Biochemist: The target is a YlbF family regulator from a Clostridiales bacterium, with this sequence: MAKQRDEFQYAKELGKALASSEELKRLRNAQAELELDKEAAKLYKEQKTGIVPADEETIKGSPVVAELVSAEEGFKGLLKTINGIIGFYVTGEEKIEIGDSGYSGCSGCGMSP

The starting design is a 63-residue minibinder: KKTLKEAYKELSKAFDKLFEAFVEAVLSGGTVRETNRKIDKALESLAEALAELLEAVERERRQ

In silico complex, binder last:
Amino acid sequence: MAKQRDEFQYAKELGKALASSEELKRLRNAQAELELDKEAAKLYKEQKTGIVPADEETIKGSPVVAELVSAEEGFKGLLKTINGIIGFYVTGEEKIEIGDSGYSGCSGCGMSP
Amino acid sequence: KKTLKEAYKELSKAFDKLFEAFVEAVLSGGTVRETNRKIDKALESLAEALAELLEAVERERRQ
């Protein structure tokens, strides 16, 4: 079945935008550095499996791992933001993202009605 | 044939899988090329899930 409608085209454009995003580019560059540094690769794996604590002192022991972790946070944040925007418009919920809510964007930090 | 809520749930899973595809590729000892291949495959799945969601939206608007 041909899917040449505007909806299909918008889906392809989102994929292209993600593929060329600065967040994904940063993640790819960080992974490339990890591939070149076997000690960093070992530390990253041990951190993800819980063998080594994911604290600031441990991460500071490898700038390569620190950069990769930071890039992961950036990309994950981008994905969450895009999914939240889509969910807002698709479900008809005004300014309410699924799994989180707030009047001024600080409901988790302070008093909320 | 999917409802709007079902299609959005599938899209949310596709977003999660995209991030997890990167992490899994790196943990499996994957090269940059293998990691990129897995990310591209996950992006294709994401595009399919989004297209189905947008089709569900259009079905509801045309009723």
């Amino acid at each position: 079945m041909a899917k040449q409608r505007d909806e299909f085209q918008y889906a392809k454009e989102l994929g292209k935008a993600l593929a060329s995003s600065e967040e994904l580019k940063r993640l790819r560059n960080a992974q490339a550095e990890l591939e070149l540094d076997k000690e960093a690769a070992k530390l990253y794996k041990e951190q993800k499996t819980g063998i080594v604590p994911a604290d600031e002192e441990t991460i500071k022991g490898s700038p390569v791992v620190a950069e990769l972790v930071s890039a992961e946070e950036g990309f994950k944040g981008l994905l969450k933001t895009i999914n939240g925007i889509i969910g807002f418009y698709v479900t008809g919920e005004e300014k309410i993202e699924i799994g989180d809510s707030g009047y001024s964007g600080c409901s988790g930090c302070g008093m909320s009605p | 044939k999917k409802t709007l809520k079902e299609a959005y749930k599938e899209l949310s899973k596709a977003f999660d899988k995209l991030f997890e595809a990167f992490v899994e590729a790196v943990l499996s000892g994957g090269t940059v090329r293998e990691t990129n291949r897995k990310i591209d495959k996950a992006l294709e799945s994401l595009a399919e899930a989004l297209a189905e969601l947008l089709e569900a939206v259009e079905r509801e608007r045309r009723q």

Where does it sit?

Structural biologist: Its two helices, joined by a short loop, lie along a helical face of the target. Target residues such as L14, L18, L79 and I86 give the site a nonpolar floor, with E7, Q31, K48 and N83 among the polar groups around it. All the structures are models, and each mutation's effect on binding is computed rather than measured. Every step is compared with the current lead, initially the starting design.

Biochemist: The first step is A47F+L53I, both in the binder's second helix. What happens?

Structural biologist: The pair is predicted to impair binding. A47 only grazes target A11, and L53 rests against target V90. The variant cannot be placed reliably, so its contacts are unknown. Phenylalanine may crowd the alanine's spot, but either mutation could be responsible.

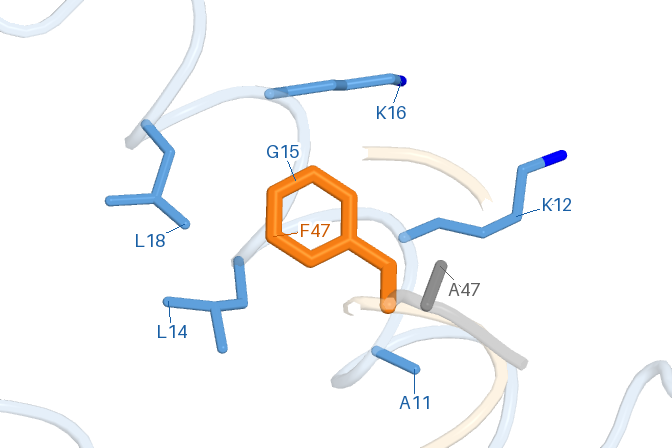
A47F near target A11, L14 and G15, with the variant laid onto the earlier pose, the old side chain gray, the new one orange and target residues blue. In every panel, a dashed line is a polar contact in that particular model; some don't hold up in repeat predictions, and the text doesn't count them.

Biochemist: What about L27W, near the end of the first helix?

Structural biologist: It is expected to leave affinity about the same, so it is not kept. Leucine lies against target Y44, K45 and K48. Tryptophan keeps Y44 and trades the lysines for target Q31, L34 and L68. The binder shifts, its F15, F19 and F22 gaining contacts while its L18 and F22 lose some. Gains and losses may roughly cancel.

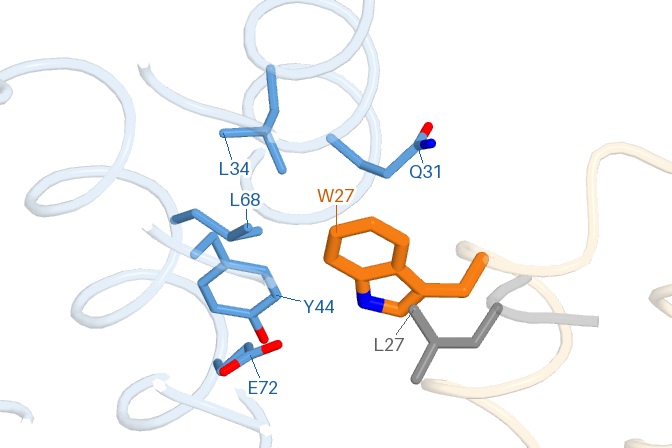
L27W beside target Q31, L34, Y44 and L68, with the old binder laid onto the new pose.

Biochemist: And L54A, late in the second helix?

Structural biologist: That mutation is computed to be unfavorable. L54 leans on target E7, whose side-chain carbons offer some nonpolar surface. The alanine variant has no dependable placement, though a lone methyl group would presumably leave that surface uncovered.

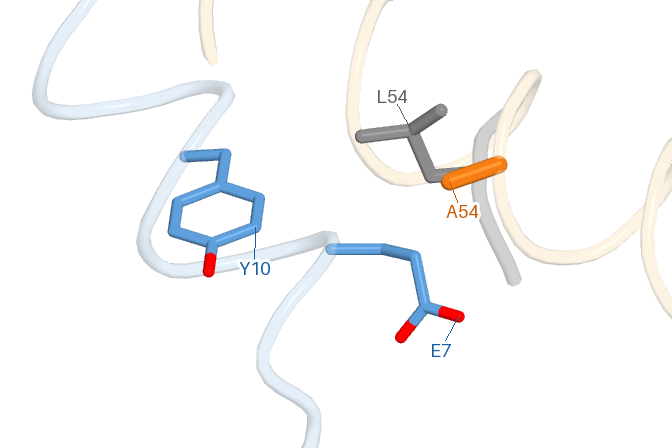
L54A with target E7 and Y10.

Biochemist: How does F22L, in the first helix, fare?

Structural biologist: It is expected to reduce affinity. The F22 ring spans target L27, Q31 and L68. How the leucine variant would sit is uncertain, but a smaller side chain may be unable to bridge them.

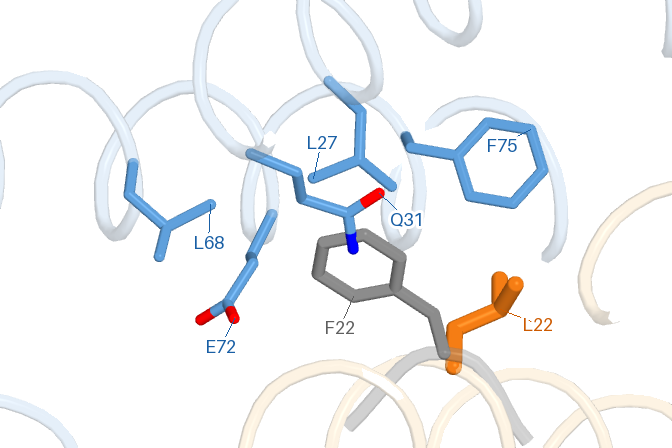
F22L among target L27, Q31, L68, E72 and F75.

Biochemist: Next is Y8H+L50V, one mutation in each helix.

Structural biologist: Together they are predicted to impair binding. Y8 hydrogen-bonds to target N83, including its backbone, and lies over target G87, while L50 touches target A11 and L14. No trustworthy arrangement emerges. Both replacements are shorter and might fall short of those partners, but their effects cannot be separated.

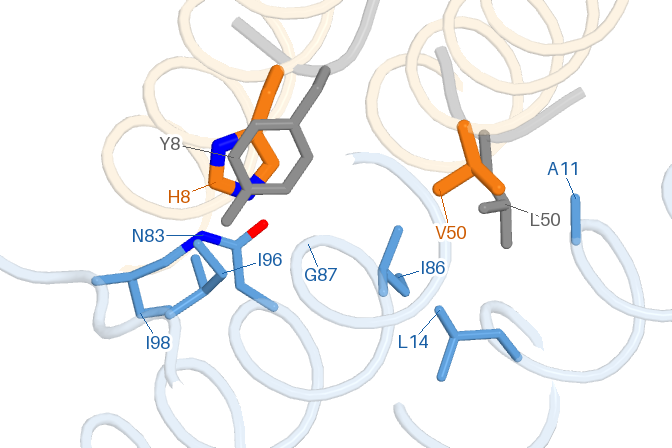
Y8H+L50V with target A11, L14, N83, I86 and G87.

Biochemist: What does F15L+V26L do, with both in the first helix?

Structural biologist: This combination is computed to be unfavorable. F15 fits against target L79, I82, N83 and I86, and V26 meets target Q31 and Y44. The variant's position is unresolved. Losing a ring from a broad, mostly nonpolar patch could be the cause, as could extra bulk at position 26.

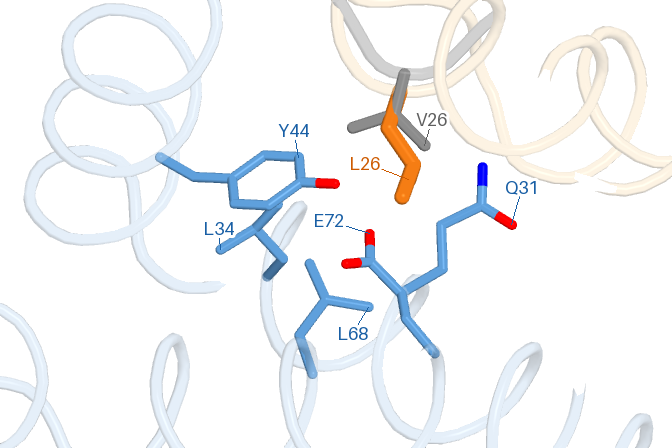
V26L near target Q31, L34, Y44 and L68.

Biochemist: And Y8F+L43Q, again across both helices?

Structural biologist: Those mutations are expected to reduce affinity, and the model of the complex is unreliable. Phenylalanine lacks the hydroxyl that Y8 can offer target N83, while glutamine brings a polar amide to where L43 touches target L18 and A19. Either could plausibly be costly.

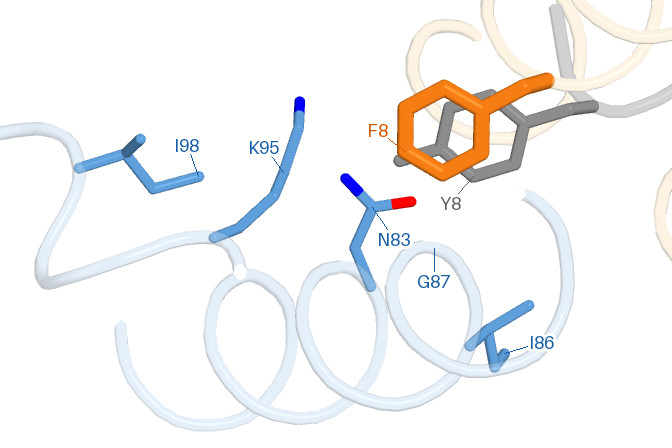
Y8F beside target N83, I86 and G87.

Biochemist: What about N36I, early in the second helix?

Structural biologist: The prediction is that it impairs binding. N36 hydrogen-bonds to target R28, which an isoleucine side chain cannot do. That is a possible explanation, though the variant has no credible pose to check it against.

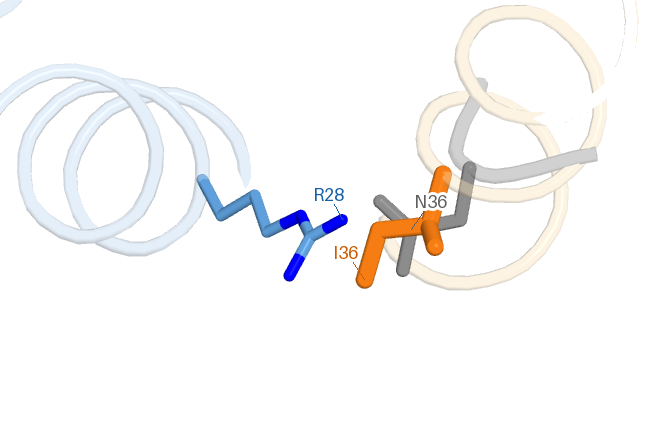
N36I beside target R28, with the variant laid onto the earlier pose.

Biochemist: Then comes L53H+E58V, toward the binder's C-terminus.

Structural biologist: The double mutation is computed to be unfavorable. L53 contacts target V90, and E58 sits near the like charge of target E7. Valine removes that charge, but histidine puts a polar ring where a nonpolar contact was. With the placement in doubt, neither contribution can be read separately.

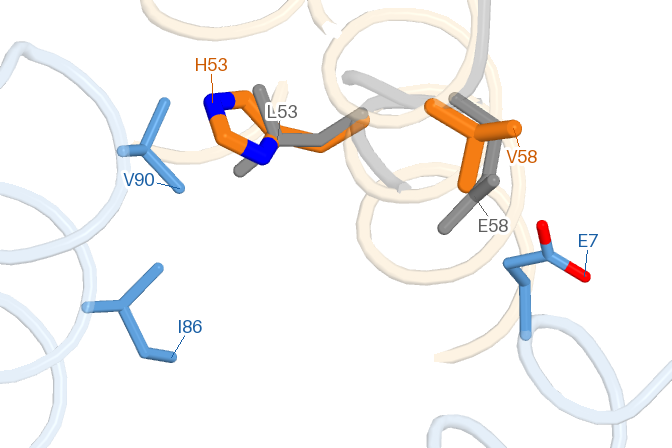
L53H+E58V with target E7, I86 and V90, the variant laid onto the earlier pose.

Biochemist: How about F15D, midway along the first helix?

Structural biologist: Aspartate there is predicted to impair binding, and the variant finds no convincing fit. It replaces the ring against target L79, I82, N83 and I86 with a short, charged group. Burying a carboxylate among mostly nonpolar side chains is generally costly, which probably applies here.

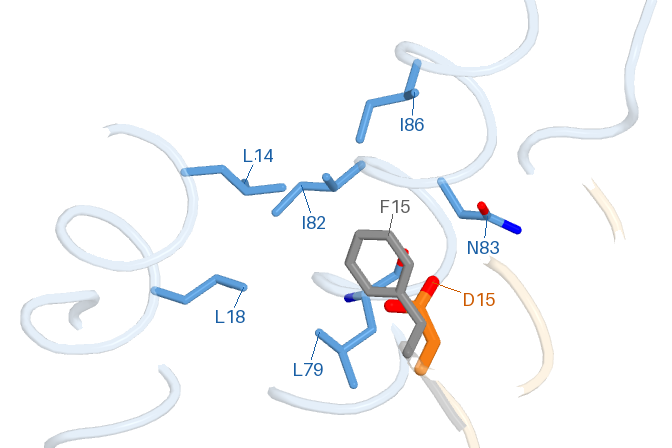
F15D among target L79, I82, N83 and I86.

Biochemist: And L11I, a turn earlier?

Structural biologist: It is expected to reduce affinity. L11 nestles against target I86, and the isoleucine variant's contacts cannot be established. The two residues are equal in size, so shape may matter: isoleucine branches nearer the backbone and suits a helix less well.

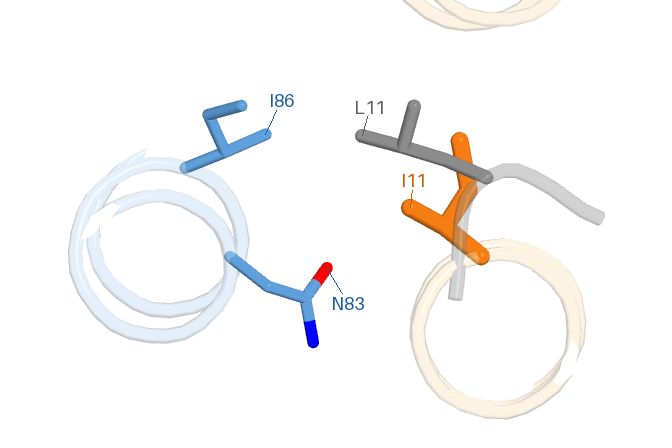
L11I next to target N83 and I86.

Biochemist: What does L43I+E58R, both in the second helix, bring?

Structural biologist: The pair is predicted to improve binding greatly, and this design becomes the current lead. L43 touches target L18 and A19, whereas I43 sits on target G15 and A19, where the glycine leaves room for a close approach. At position 58, the like-charge pairing with target E7 becomes a salt bridge. Turning repulsion into attraction is an appealing explanation, but no variant isolates either mutation.

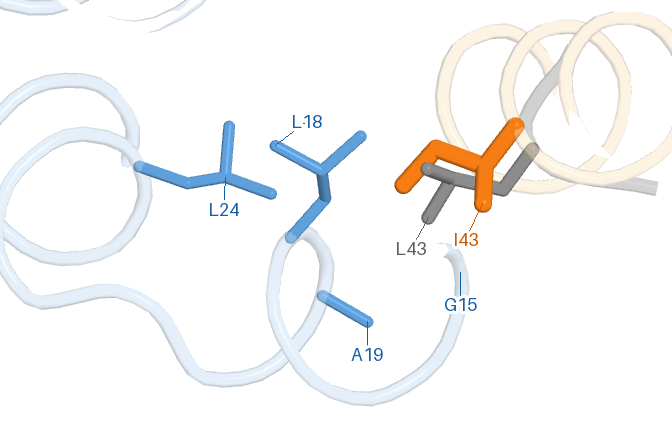
L43I with target G15, L18, A19 and L24.

Biochemist: On that background, what does L27E do in the first helix?

Structural biologist: It is computed to be strongly unfavorable. Leucine contacts target Y44, K45 and K48, while glutamate retains only K48 and forms no salt bridge. Since tryptophan was tolerated earlier, this position probably needs nonpolar bulk against Y44, despite the nearby lysines.

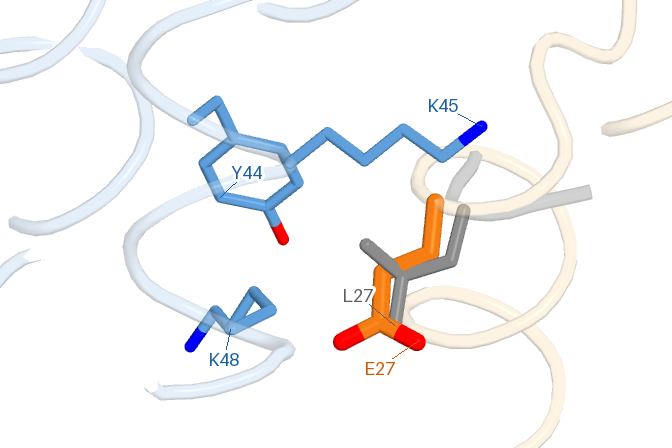
L27E facing target Y44, K45 and K48.

Biochemist: And T31L, in the binder's loop?

Structural biologist: That is expected to reduce affinity sharply. Threonine and leucine both merely brush target Q31 and E35, so the contacts do not explain it. Threonine just before a helix often caps it with its hydroxyl, and leucine may remove such support from the binder's own fold.

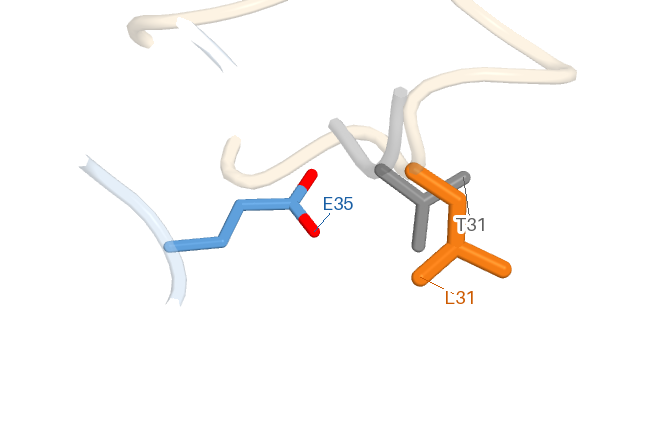
T31L near target E35.

Biochemist: What about A51P, within the second helix?

Structural biologist: Proline is predicted to impair binding severely. A51 makes only glancing contact with target F8 and A11, and the variant cannot be positioned with any certainty. Proline lacks the backbone NH a helix needs, so it probably distorts the stretch carrying the binder's L50 and L54.

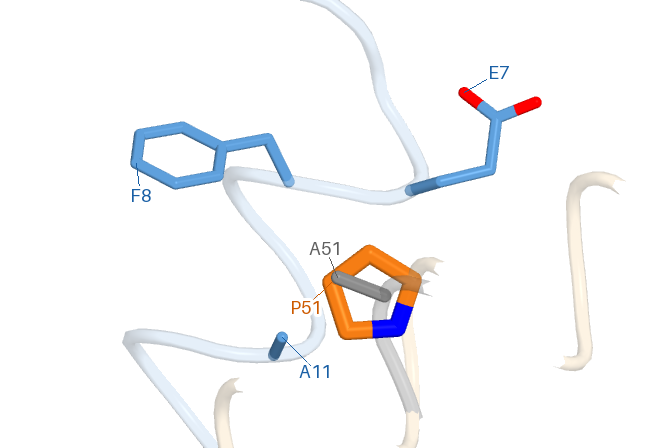
A51P near target E7, F8 and A11.

Biochemist: How does its neighbor respond to L50F?

Structural biologist: This mutation is expected to enhance affinity, and it joins the current lead. L50 at this stage touches target A11, L14 and I86. Phenylalanine keeps those and reaches target Y10, while the binder's L46 gains contact with target L14 and L18. The larger ring appears to fill this nonpolar pocket more completely.

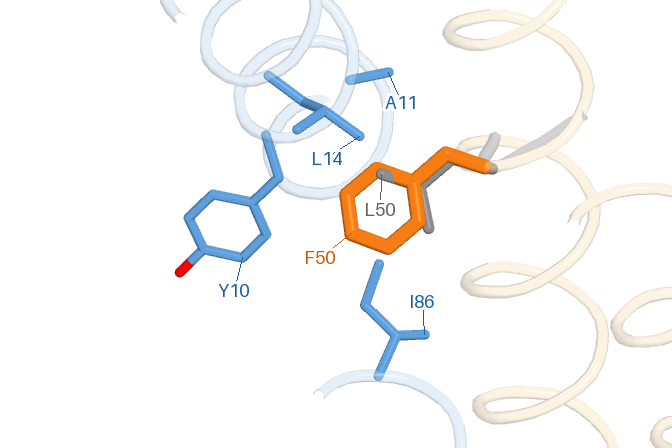
L50F among target Y10, A11, L14 and I86.

Biochemist: And F22I, back in the first helix?

Structural biologist: It is computed to be highly unfavorable. F22 now contacts target L27, Q31, L68 and E72. Isoleucine keeps L27 and picks up target F75 but loses the rest. The binder's V32 and T35 also lose their hold on target Q31, including a hydrogen bond from T35. Taken with F22L, this suggests the ring has a reach that these smaller side chains lack.

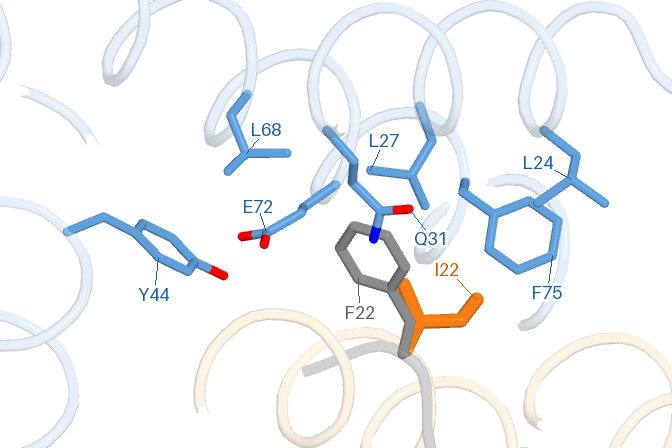
F22I with target L27, Q31, L68, E72 and F75.

Biochemist: What happens with T31S in the loop?

Structural biologist: Binding is predicted to be essentially unchanged, and threonine stays. Serine skims target Q31 and E35 just as threonine does. It also retains a hydroxyl, which leucine lacks, consistent with the idea that this position caps the second helix.

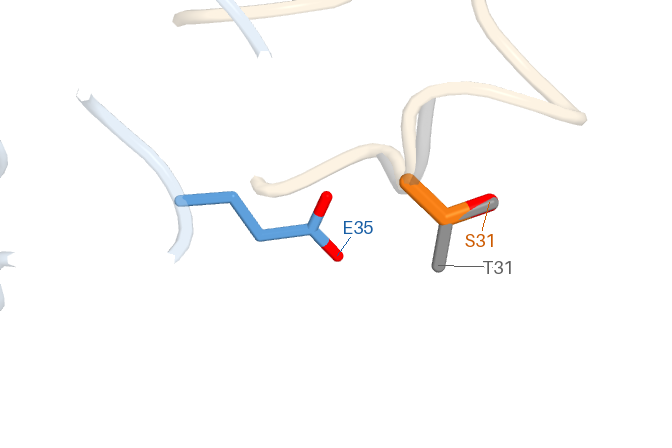
T31S near target E35.

Biochemist: And G30L, also in the loop?

Structural biologist: It is computed to be favorable and is carried into the current lead. G30 has only marginal contact with target Q31, whereas L30 makes a backbone hydrogen bond to it. The side chain itself makes no evident target contact, and glycine made that same bond in the starting design, so the contacts explain little. Leucine may steady the loop by limiting its flexibility.

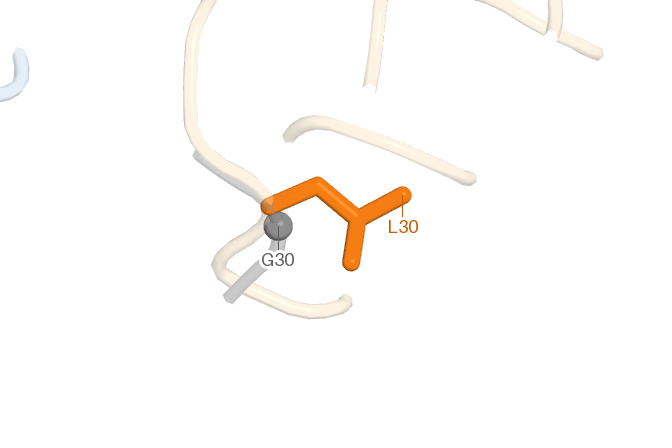
G30L, with no target residue close enough to be drawn.

Biochemist: Which design comes out best overall?

Structural biologist: The one carrying G30L+L43I+L50F+E58R. It has a confidently modelled interface and is predicted to bind far better than the starting design. Its sequence is: KKTLKEAYKELSKAFDKLFEAFVEAVLSGLTVRETNRKIDKAIESLAEAFAELLEAVRRERRQ

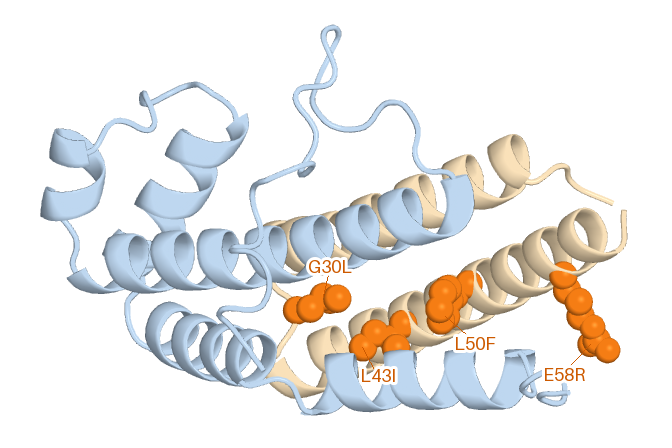
The whole final complex, with the target pale blue, the binder pale orange and side chains that differ from the start as orange spheres.

Biochemist: So what does this target want from a binder?

Structural biologist: The predictions favor a long nonpolar face with aromatic anchors. On the binder's first helix, that means F15 against target L79, I82 and I86, F22 spanning target L27, Q31 and L68, leucine at 11, and a bulky nonpolar residue at 27 beside target Y44. On the second, they favor phenylalanine at 50 against target Y10 and L14, and leucine at 54. I43 over target G15 and A19 and R58 opposite target E7 are favored as a pair.

Around that core, the models keep Y8 hydrogen-bonded to target N83, although Y8 was only changed alongside other residues. They prefer asparagine to isoleucine at binder position 36 near target R28, leucine to glycine at 30, and a small hydroxyl-bearing residue at 31. They argue against acidic side chains at 15 or 27, smaller ones at 22 or 54, isoleucine at 11, and proline within the second helix.